Reworking a Minibinder Against Phosphoglycolate Phosphatase, One Variant at a Time

The target is phosphoglycolate phosphatase from a member of the Pseudomonadota, and the binder is a minibinder of 86 residues.

Target sequence: MGMGLQAVLFDLDGTLIHSLPDLVAAVNRLLASEGRKALDDRTVMSFVGDGAGTLVTRVFTATGGMPGPDVEPYLKRFLADYEPRSTENTVPWPGVPETLAELKAAGLRLAVCTNKPSRATAEILAALDLGRWFDLVVGADDAPSIKPDPAHVTCILDRLGVPAGAAVMVGDSTNDIVSAKRAGVRSVALSFGYCHGPVADLGADWVVDDFRELSRLLLG

Starting binder sequence: PTDERDEYALFGVIINYAAAGIEFTDENIDKMADEILDSLPKSLSVEGVKEVFENAEDMISLVADEEDRKRILKRLLEKKEERLSQ

Here is the predicted structure of the unmutated complex.
Amino acid sequence: MGMGLQAVLFDLDGTLIHSLPDLVAAVNRLLASEGRKALDDRTVMSFVGDGAGTLVTRVFTATGGMPGPDVEPYLKRFLADYEPRSTENTVPWPGVPETLAELKAAGLRLAVCTNKPSRATAEILAALDLGRWFDLVVGADDAPSIKPDPAHVTCILDRLGVPAGAAVMVGDSTNDIVSAKRAGVRSVALSFGYCHGPVADLGADWVVDDFRELSRLLLG
Amino acid sequence: PTDERDEYALFGVIINYAAAGIEFTDENIDKMADEILDSLPKSLSVEGVKEVFENAEDMISLVADEEDRKRILKRLLEKKEERLSQ
């Protein structure tokens, strides 16, 4: 890749971190508080990636329907419960800290581009000691519009002062690849994340099976 | 060949309809079937699409009763056959 690359944008859940165990636990605590049956990991995984409000709506829909007309009170309860416990079982994918260090040492600007709420994102990055690598972190509530809207990507590029042709988006889902394409940014799809369909069908410029290979791909 | 991620793609369409409060009428199932097929590999056979649906049926049953699941599957396979004949 090494042809004038200046910045790398990363999704969080399923890209930098394996966060599903703590998300499942928080979903099931919310459901139990409403007298609902628990959902298994597979079902919760199918709901992740489109923002926390959508996640909460989907889990209630799957267990009998929304308890009330607005998601906001339940979303607030979910986040208040999830955020302080969001790293009990959440770990970086293998090789993430080392690879981020290599990319940074090579002079690349690094950013997080996530549909996850900004407070939860900040808590996780701090707890896992990943925040040190990122020049910019843009969660759902800091973005002008969340992925797949290209504004999530372009606002990061504008803030970094990096042209689209000198940036790459790394993600694990349709939202990552589509937002990058719409922003004129090339993309890498990770095959081990939370993609809801075949990774090969995402239309990314590259597919990578091991996070550690990003250094070779991006710096070679 | 089918991929377990195909199950998530298929269910993802169905859960979005249910979460939006869209009833599973014949008209809505028709649109849903097209969206499901658009999310699946074109290389799947009719039997491959059926297999994906059956493997996802535990998740689908969370939002669709047996009658609706039969209607969705029937329309899905009909549309897949139509696409392969074009």

The structures and effects described here all come from computation, not measurement, and real binding may turn out differently.

The first variant makes a single replacement, E to W at position 7 of the binder. By prediction, it appears to compromise binding severely. E7 sits on the binder's first helix, where its negative charge forms a salt bridge with the target's R42. Tryptophan is bulky and carries no charge, so it cannot keep that salt bridge, which probably accounts for part of the loss. The model finds no placement of this variant that can be trusted, so its new contacts are unknown. The starting design remains the running best.

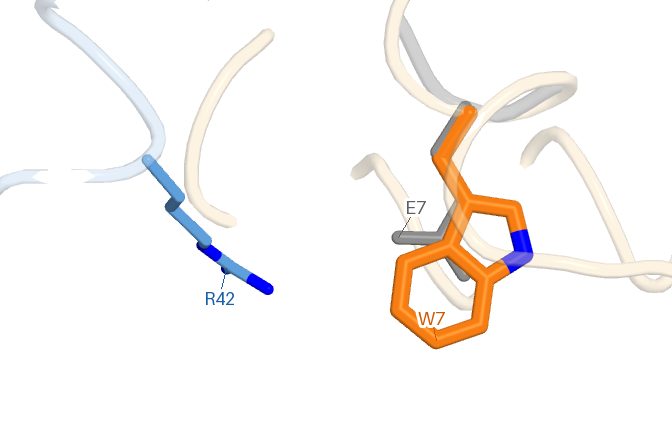
E to W at position 7 of the binder, with the old side chain in gray, the new one in orange and the target's R42 in blue. These views use one predicted model apiece and draw its polar contacts as dashes; the text follows the consensus of the predictions, so the two can differ.

The next variant replaces N with H at position 16, also on the first helix. The thing to know about this replacement is that it is predicted to weaken the interaction with the target by a wide margin. In the running best, N16 hydrogen-bonds to the target's R58. Histidine is larger and can itself carry a positive charge, which would be a poor match for an arginine; this is an inference, because the variant has no dependable predicted pose. The running best does not change.

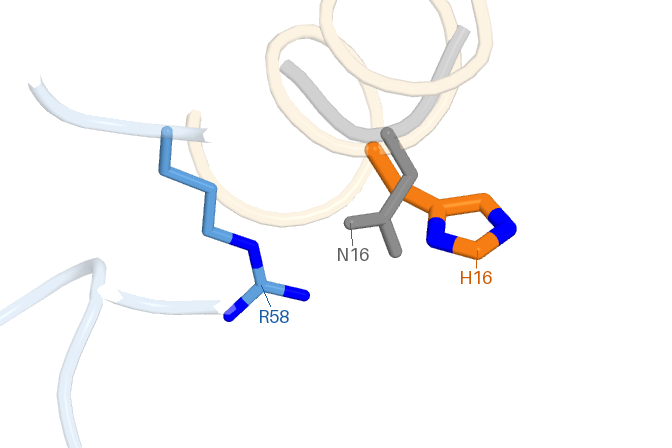
N to H at position 16 of the binder, beside the target's R58.

Position 5 comes next, with R replaced by N. After this replacement, the binder is expected to show a loss in affinity relative to the running best. R5 lies near the start of the first helix. Its side chain hydrogen-bonds to the backbone of the target's S191 and C195, and it packs against G197, P198 and V199. Asparagine is shorter and uncharged, so it probably cannot cover the same stretch of loop. The interface is not predicted with confidence, and the starting design is kept.

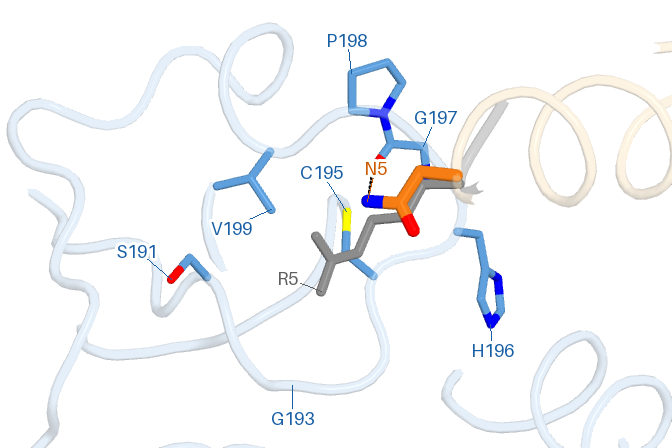
R to N at position 5 of the binder, among target residues S191, C195, G197, P198 and V199.

Another variant replaces A with I at position 18, on the first helix. Predicted binding of this binder to the target, given the replacement, drops steeply. A18 makes only slight contact with the target's T61. Isoleucine is much larger than alanine, and a likely reason for the loss is that there is little room for it here, though without a reliable pose the clash cannot be seen directly. The replacement is not carried forward.

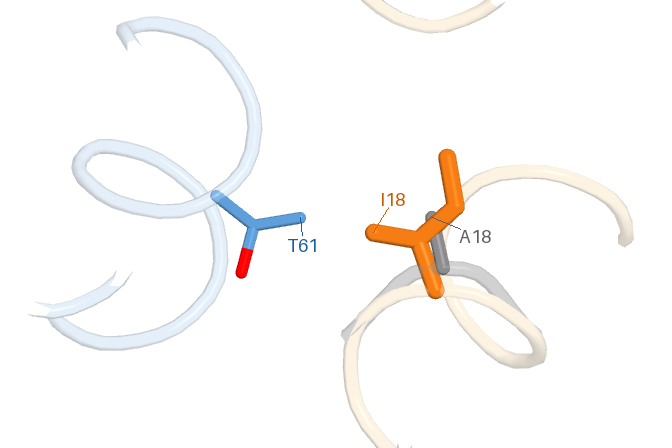
A to I at position 18 of the binder, laid onto the earlier design's pose, near the target's T61.

The following variant makes two replacements on the third helix, M to Q at position 59 and L to I at position 62. When they are introduced together, the complex with the target is predicted to be far weaker. M59 packs on the target's R42, and the binder's L62 packs on the target's A62. Glutamine puts a polar group where a greasy one had been, while isoleucine keeps the size of leucine but changes its shape. Either could be at fault, and the pair does not show which. The running best stands.

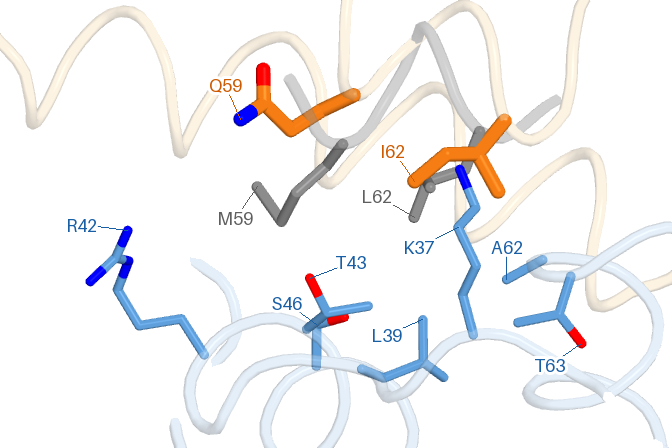
M to Q at position 59 and L to I at position 62 of the binder, with target residues including R42 and A62.

Position 5 is tried again, this time with R replaced by E. By prediction, the replacement appears to compromise binding. Here the model does offer a pose: E5 still packs on the target's G197 and P198, and its side chain hydrogen-bonds to the backbone of V199. The bonds to S191 and C195 are gone, however, and the neighboring D6 no longer packs on P198. The swap from positive to negative charge probably costs more at this loop than the one new bond returns. The running best is unchanged.

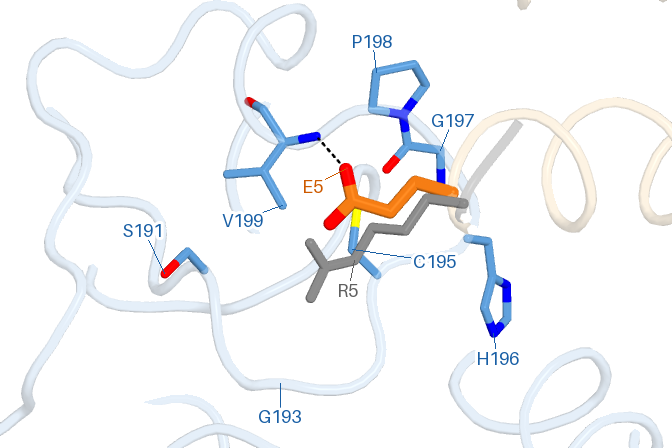
R to E at position 5 of the binder, among target residues S191, C195, G197, P198 and V199.

The next variant pairs R to Q at position 5 with L to A at position 44. The thing to know about this pair is that it is predicted to weaken the interaction with the target greatly. Glutamine is polar but lacks arginine's charge and full length, so the loss of R5's contacts is a plausible cause. L44, in a loop of the binder, has no lasting contact with the target, yet its removal could still matter to the binder's own fold. The two effects cannot be separated, and neither replacement is kept.

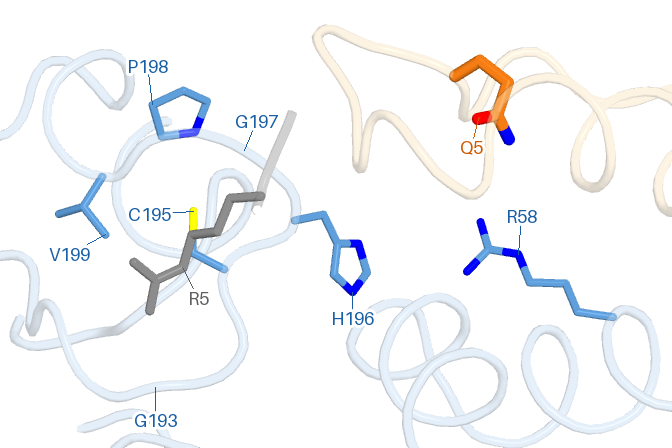
R to Q at position 5 of the binder, laid onto the earlier design's pose, near target residues C195, G197, P198 and V199.

Two charged positions change in the next variant: E to K at position 7 and D to F at position 58. After these replacements, the binder is expected to show a loss in affinity relative to the running best. Both E7 and D58, the latter on the third helix, form salt bridges with the target's R42, though D58 also sits close to the target's D40, a like charge. Lysine would set one positive charge against another, and phenylalanine has no charge to offer, so R42 probably loses its partners. No firm pose supports this reading, and the starting design is still the one to beat.

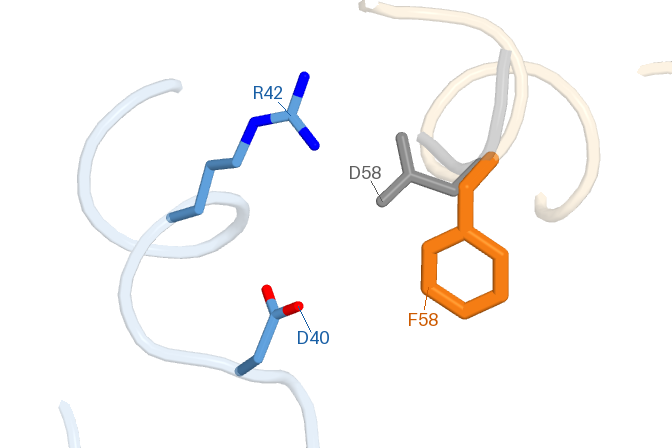
D to F at position 58 of the binder, laid onto the earlier design's pose, near the target's D40 and R42.

Position 62 is revisited with L replaced by Y. Predicted binding of this binder to the target, given the replacement, drops heavily. The binder's L62 rests against the target's A62, a small greasy contact. Tyrosine is larger and adds a polar hydroxyl, and it probably does not fit in leucine's space. The pose is too uncertain to confirm that, and leucine stays.

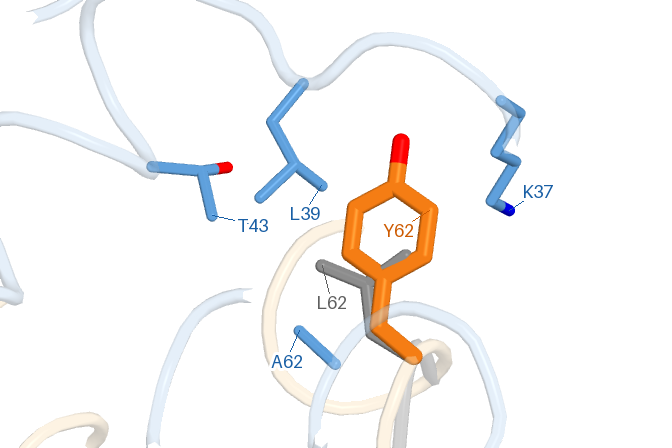
L to Y at position 62 of the binder, laid onto the earlier design's pose, near target residues including T43 and A62.

The next variant makes two replacements on the first helix, G to N at position 12 and N to D at position 16. When they are introduced, the complex with the target is predicted to be much tighter. G12 had no steady contact; N12 uses its side chain to hydrogen-bond to the backbone of the target's S46 and to H196. At position 16, a hydrogen bond to R58 becomes a salt bridge, as the negative charge of aspartate suits an arginine. I15 also gains contact with the target's A62, and M59 with T43. Both changes look helpful, but the credit belongs to the pair. This variant becomes the running best.

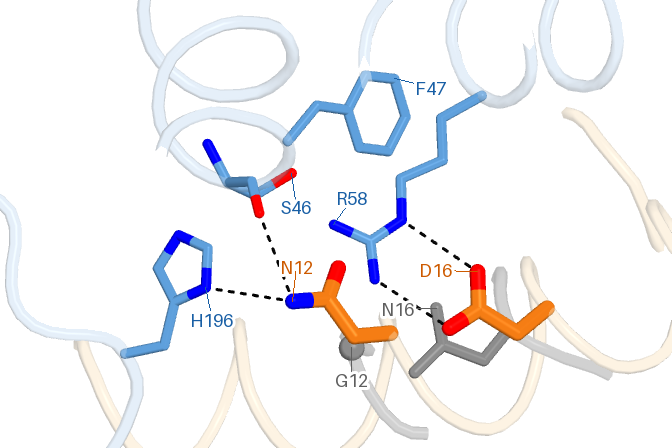
G to N at position 12 and N to D at position 16 of the binder, with the target's S46, R58 and H196.

From this new running best, E is replaced by Q at position 4. By prediction, the replacement appears to be neutral. E4, near the start of the first helix, only grazes the target's R42, and Q4 has no steady contact at all. With so little contact to lose, a flat result is unsurprising. The running best keeps its glutamate.

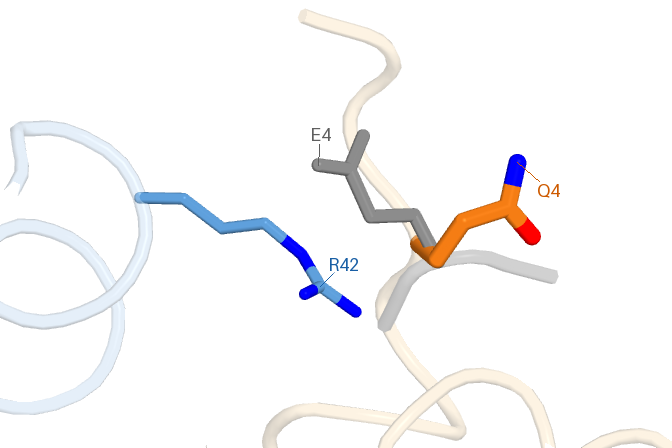
E to Q at position 4 of the binder, near the target's R42.

Next, Y is replaced by F at position 8. The thing to know about this replacement is that it is predicted to strengthen the interaction with the target. Y8 packs on the target's R42, M45 and S46; F8 keeps all three and adds H196. The ring stays and only the hydroxyl goes, which probably suits a position that works by packing. Elsewhere, E4 now forms a salt bridge with R42, while M59 loses its contact with T43. The variant becomes the running best.

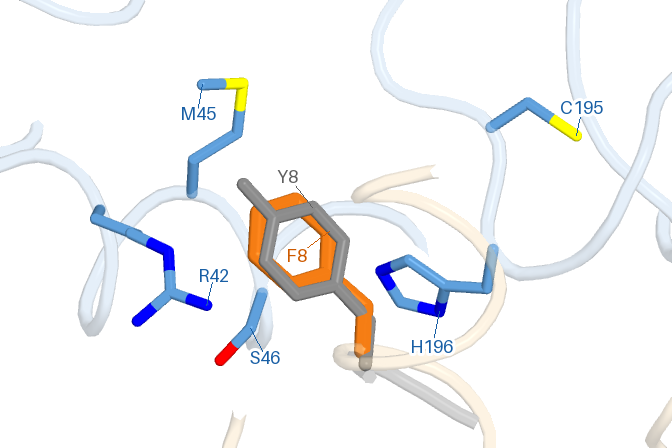
Y to F at position 8 of the binder, packed among the target's R42, M45, S46 and H196.

Position 15, on the same helix, changes from I to L. After this replacement, the binder is expected to show a very large loss in affinity relative to the running best. I15 packs on the target's F47, R58, T61 and A62. Leucine is equally greasy and equal in size but branches differently, so shape is the likeliest reason. That remains tentative, since the variant's pose is not dependable. Isoleucine is retained.

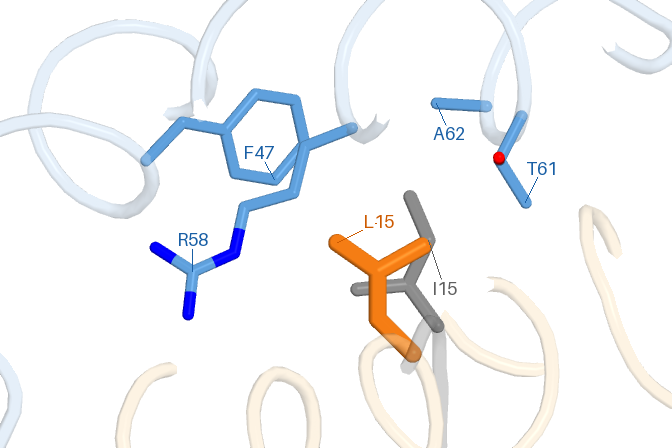
I to L at position 15 of the binder, near the target's F47, R58, T61 and A62.

Position 62 is tested once more, with L replaced by F. Predicted binding of this binder to the target, given the replacement, drops far below that of the running best. Phenylalanine is greasy, as leucine is, but it is larger, so excess bulk beside the target's A62 is a reasonable suspicion. No trustworthy pose is available to check it. The running best holds.

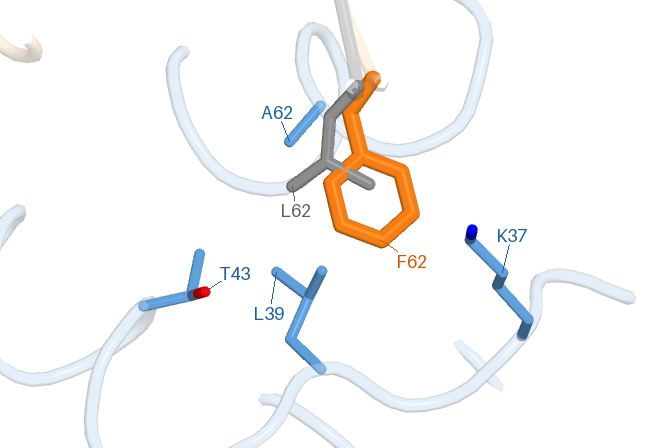
L to F at position 62 of the binder, laid onto the earlier design's pose, near target residues including T43 and A62.

The next variant combines D to E at position 6 with N to D at position 12. When they are introduced, the complex with the target is predicted to be weaker. E6 packs on the target's P198, which D6 only grazes, and R5 gains a bond to the backbone of G193. D12 still hydrogen-bonds to H196 but loses its bond to the backbone of S46. That lost bond may explain the result, though the two replacements were not tested apart. Neither is carried forward.

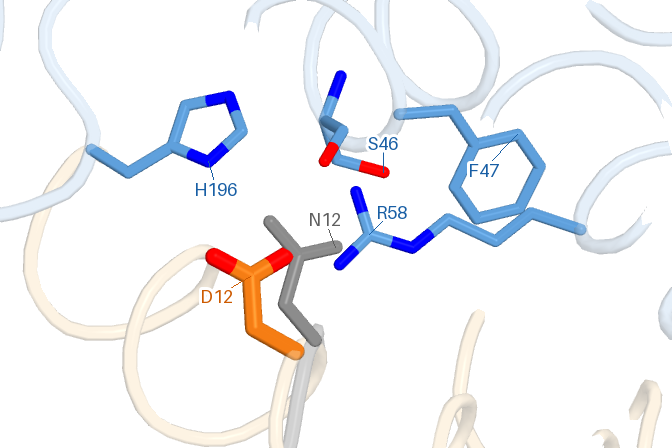
N to D at position 12 of the binder, near the target's S46 and H196.

Another pair follows: D to L at position 6 and F back to Y at position 8. By prediction, the pair appears to compromise binding. L6 packs on the target's P198, Y8 touches the same four residues as F8, and R5 gains bonds to the backbone of G193 and C195. Against this, P41 in a binder loop loses its contact with P198. The contacts do not account for the loss. It agrees with the earlier preference for phenylalanine at position 8, but D6L could equally be responsible. The running best is kept.

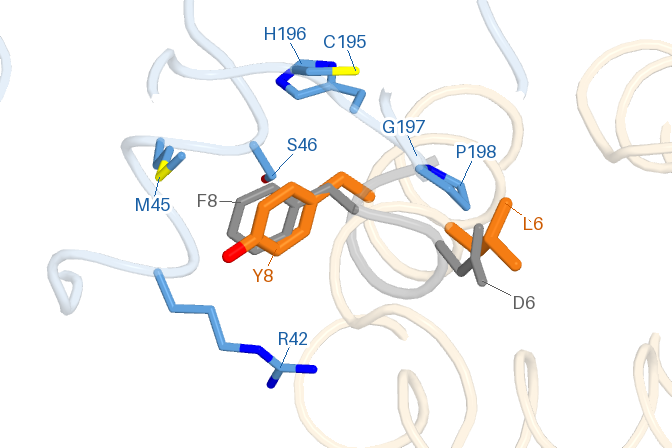
D to L at position 6 and F to Y at position 8 of the binder, with target residues including R42, M45, H196 and P198.

The next variant replaces T with S at position 2 and E with A at position 7. The thing to know about this pair is that it is predicted to strengthen the interaction with the target. Position 2 has no steady contact before or after. A7 gives up the salt bridge with the target's R42 and barely reaches it, but the side chain of N55, on the third helix, gains a hydrogen bond to that same arginine. Perhaps a small residue at position 7 leaves R42 free to meet its other partners. The pair is kept as the running best, with the credit shared.

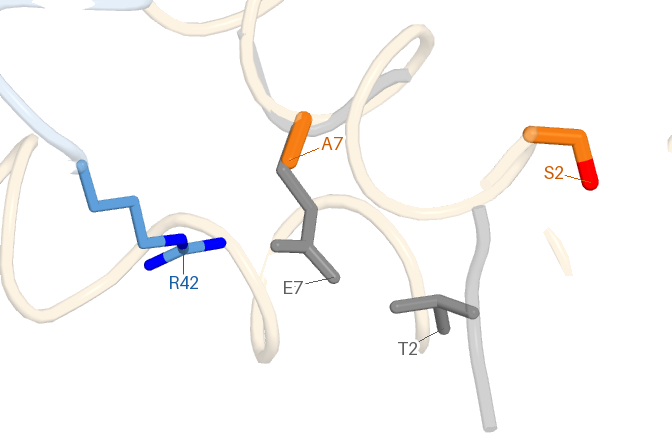
T to S at position 2 and E to A at position 7 of the binder, near the target's R42.

Two more first-helix replacements are then made together, E to D at position 4 and A to K at position 19. After them, the binder is expected to show a very large loss in affinity relative to the running best. E4 packs on the target's R42 and forms a salt bridge with it; aspartate keeps the charge but is shorter. A19 packs on T61, where lysine brings length and a positive charge. Either may be to blame, and there is no reliable pose to decide between them. Neither is adopted.

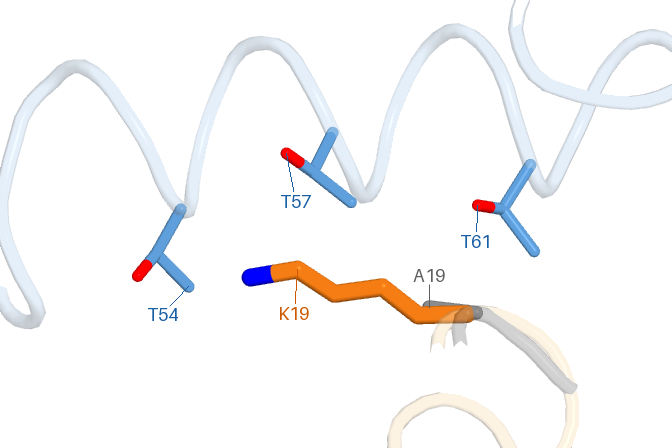
A to K at position 19 of the binder, laid onto the earlier design's pose, near the target's T54, T57 and T61.

The overall best is therefore the variant that carries S2, A7, F8, N12 and D16, and it is predicted to bind far better than the starting design.

Final binder sequence: PSDERDAFALFNVIIDYAAAGIEFTDENIDKMADEILDSLPKSLSVEGVKEVFENAEDMISLVADEEDRKRILKRLLEKKEERLSQ

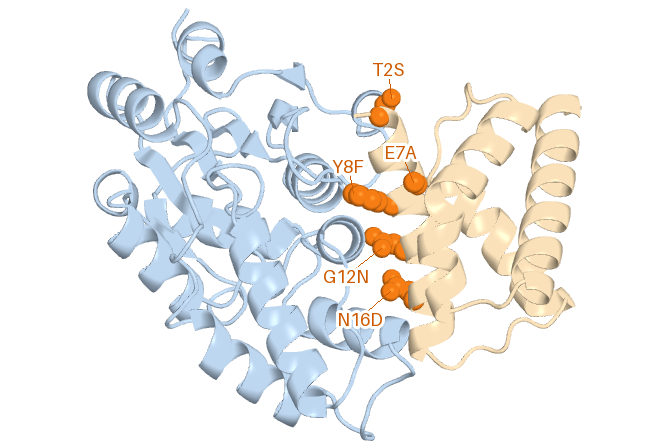
The whole final complex, with the target in pale blue, the binder in pale orange and the side chains that differ from the start shown as orange spheres.

Taken together, the predictions favor a binder whose first helix carries most of the interface, with the third helix in support. Position 5 wants arginine, whose side chain reaches the backbone of the target's loop around S191 to V199; asparagine and glutamate both cost predicted affinity, as did glutamine alongside a second change. The target's R42 favors a negative charge at position 4 once the two are in contact, and an aromatic ring at position 8, with phenylalanine preferred to tyrosine. At position 7, a small alanine did well in company with S2, while tryptophan, and lysine in a pair, did not.

Asparagine at position 12 and aspartate at position 16 suit S46, H196 and R58, although they were only shown to help as a pair. Positions 15 and 62 are best left as isoleucine and leucine: even close relatives were predicted to do badly, though isoleucine at 62 was tried only with another change. Alanine is favored at position 18, and probably at 19, beside T61. The things to avoid are added bulk on tightly packed helix faces, positive charge facing R42 or R58, and the loss of arginine at position 5.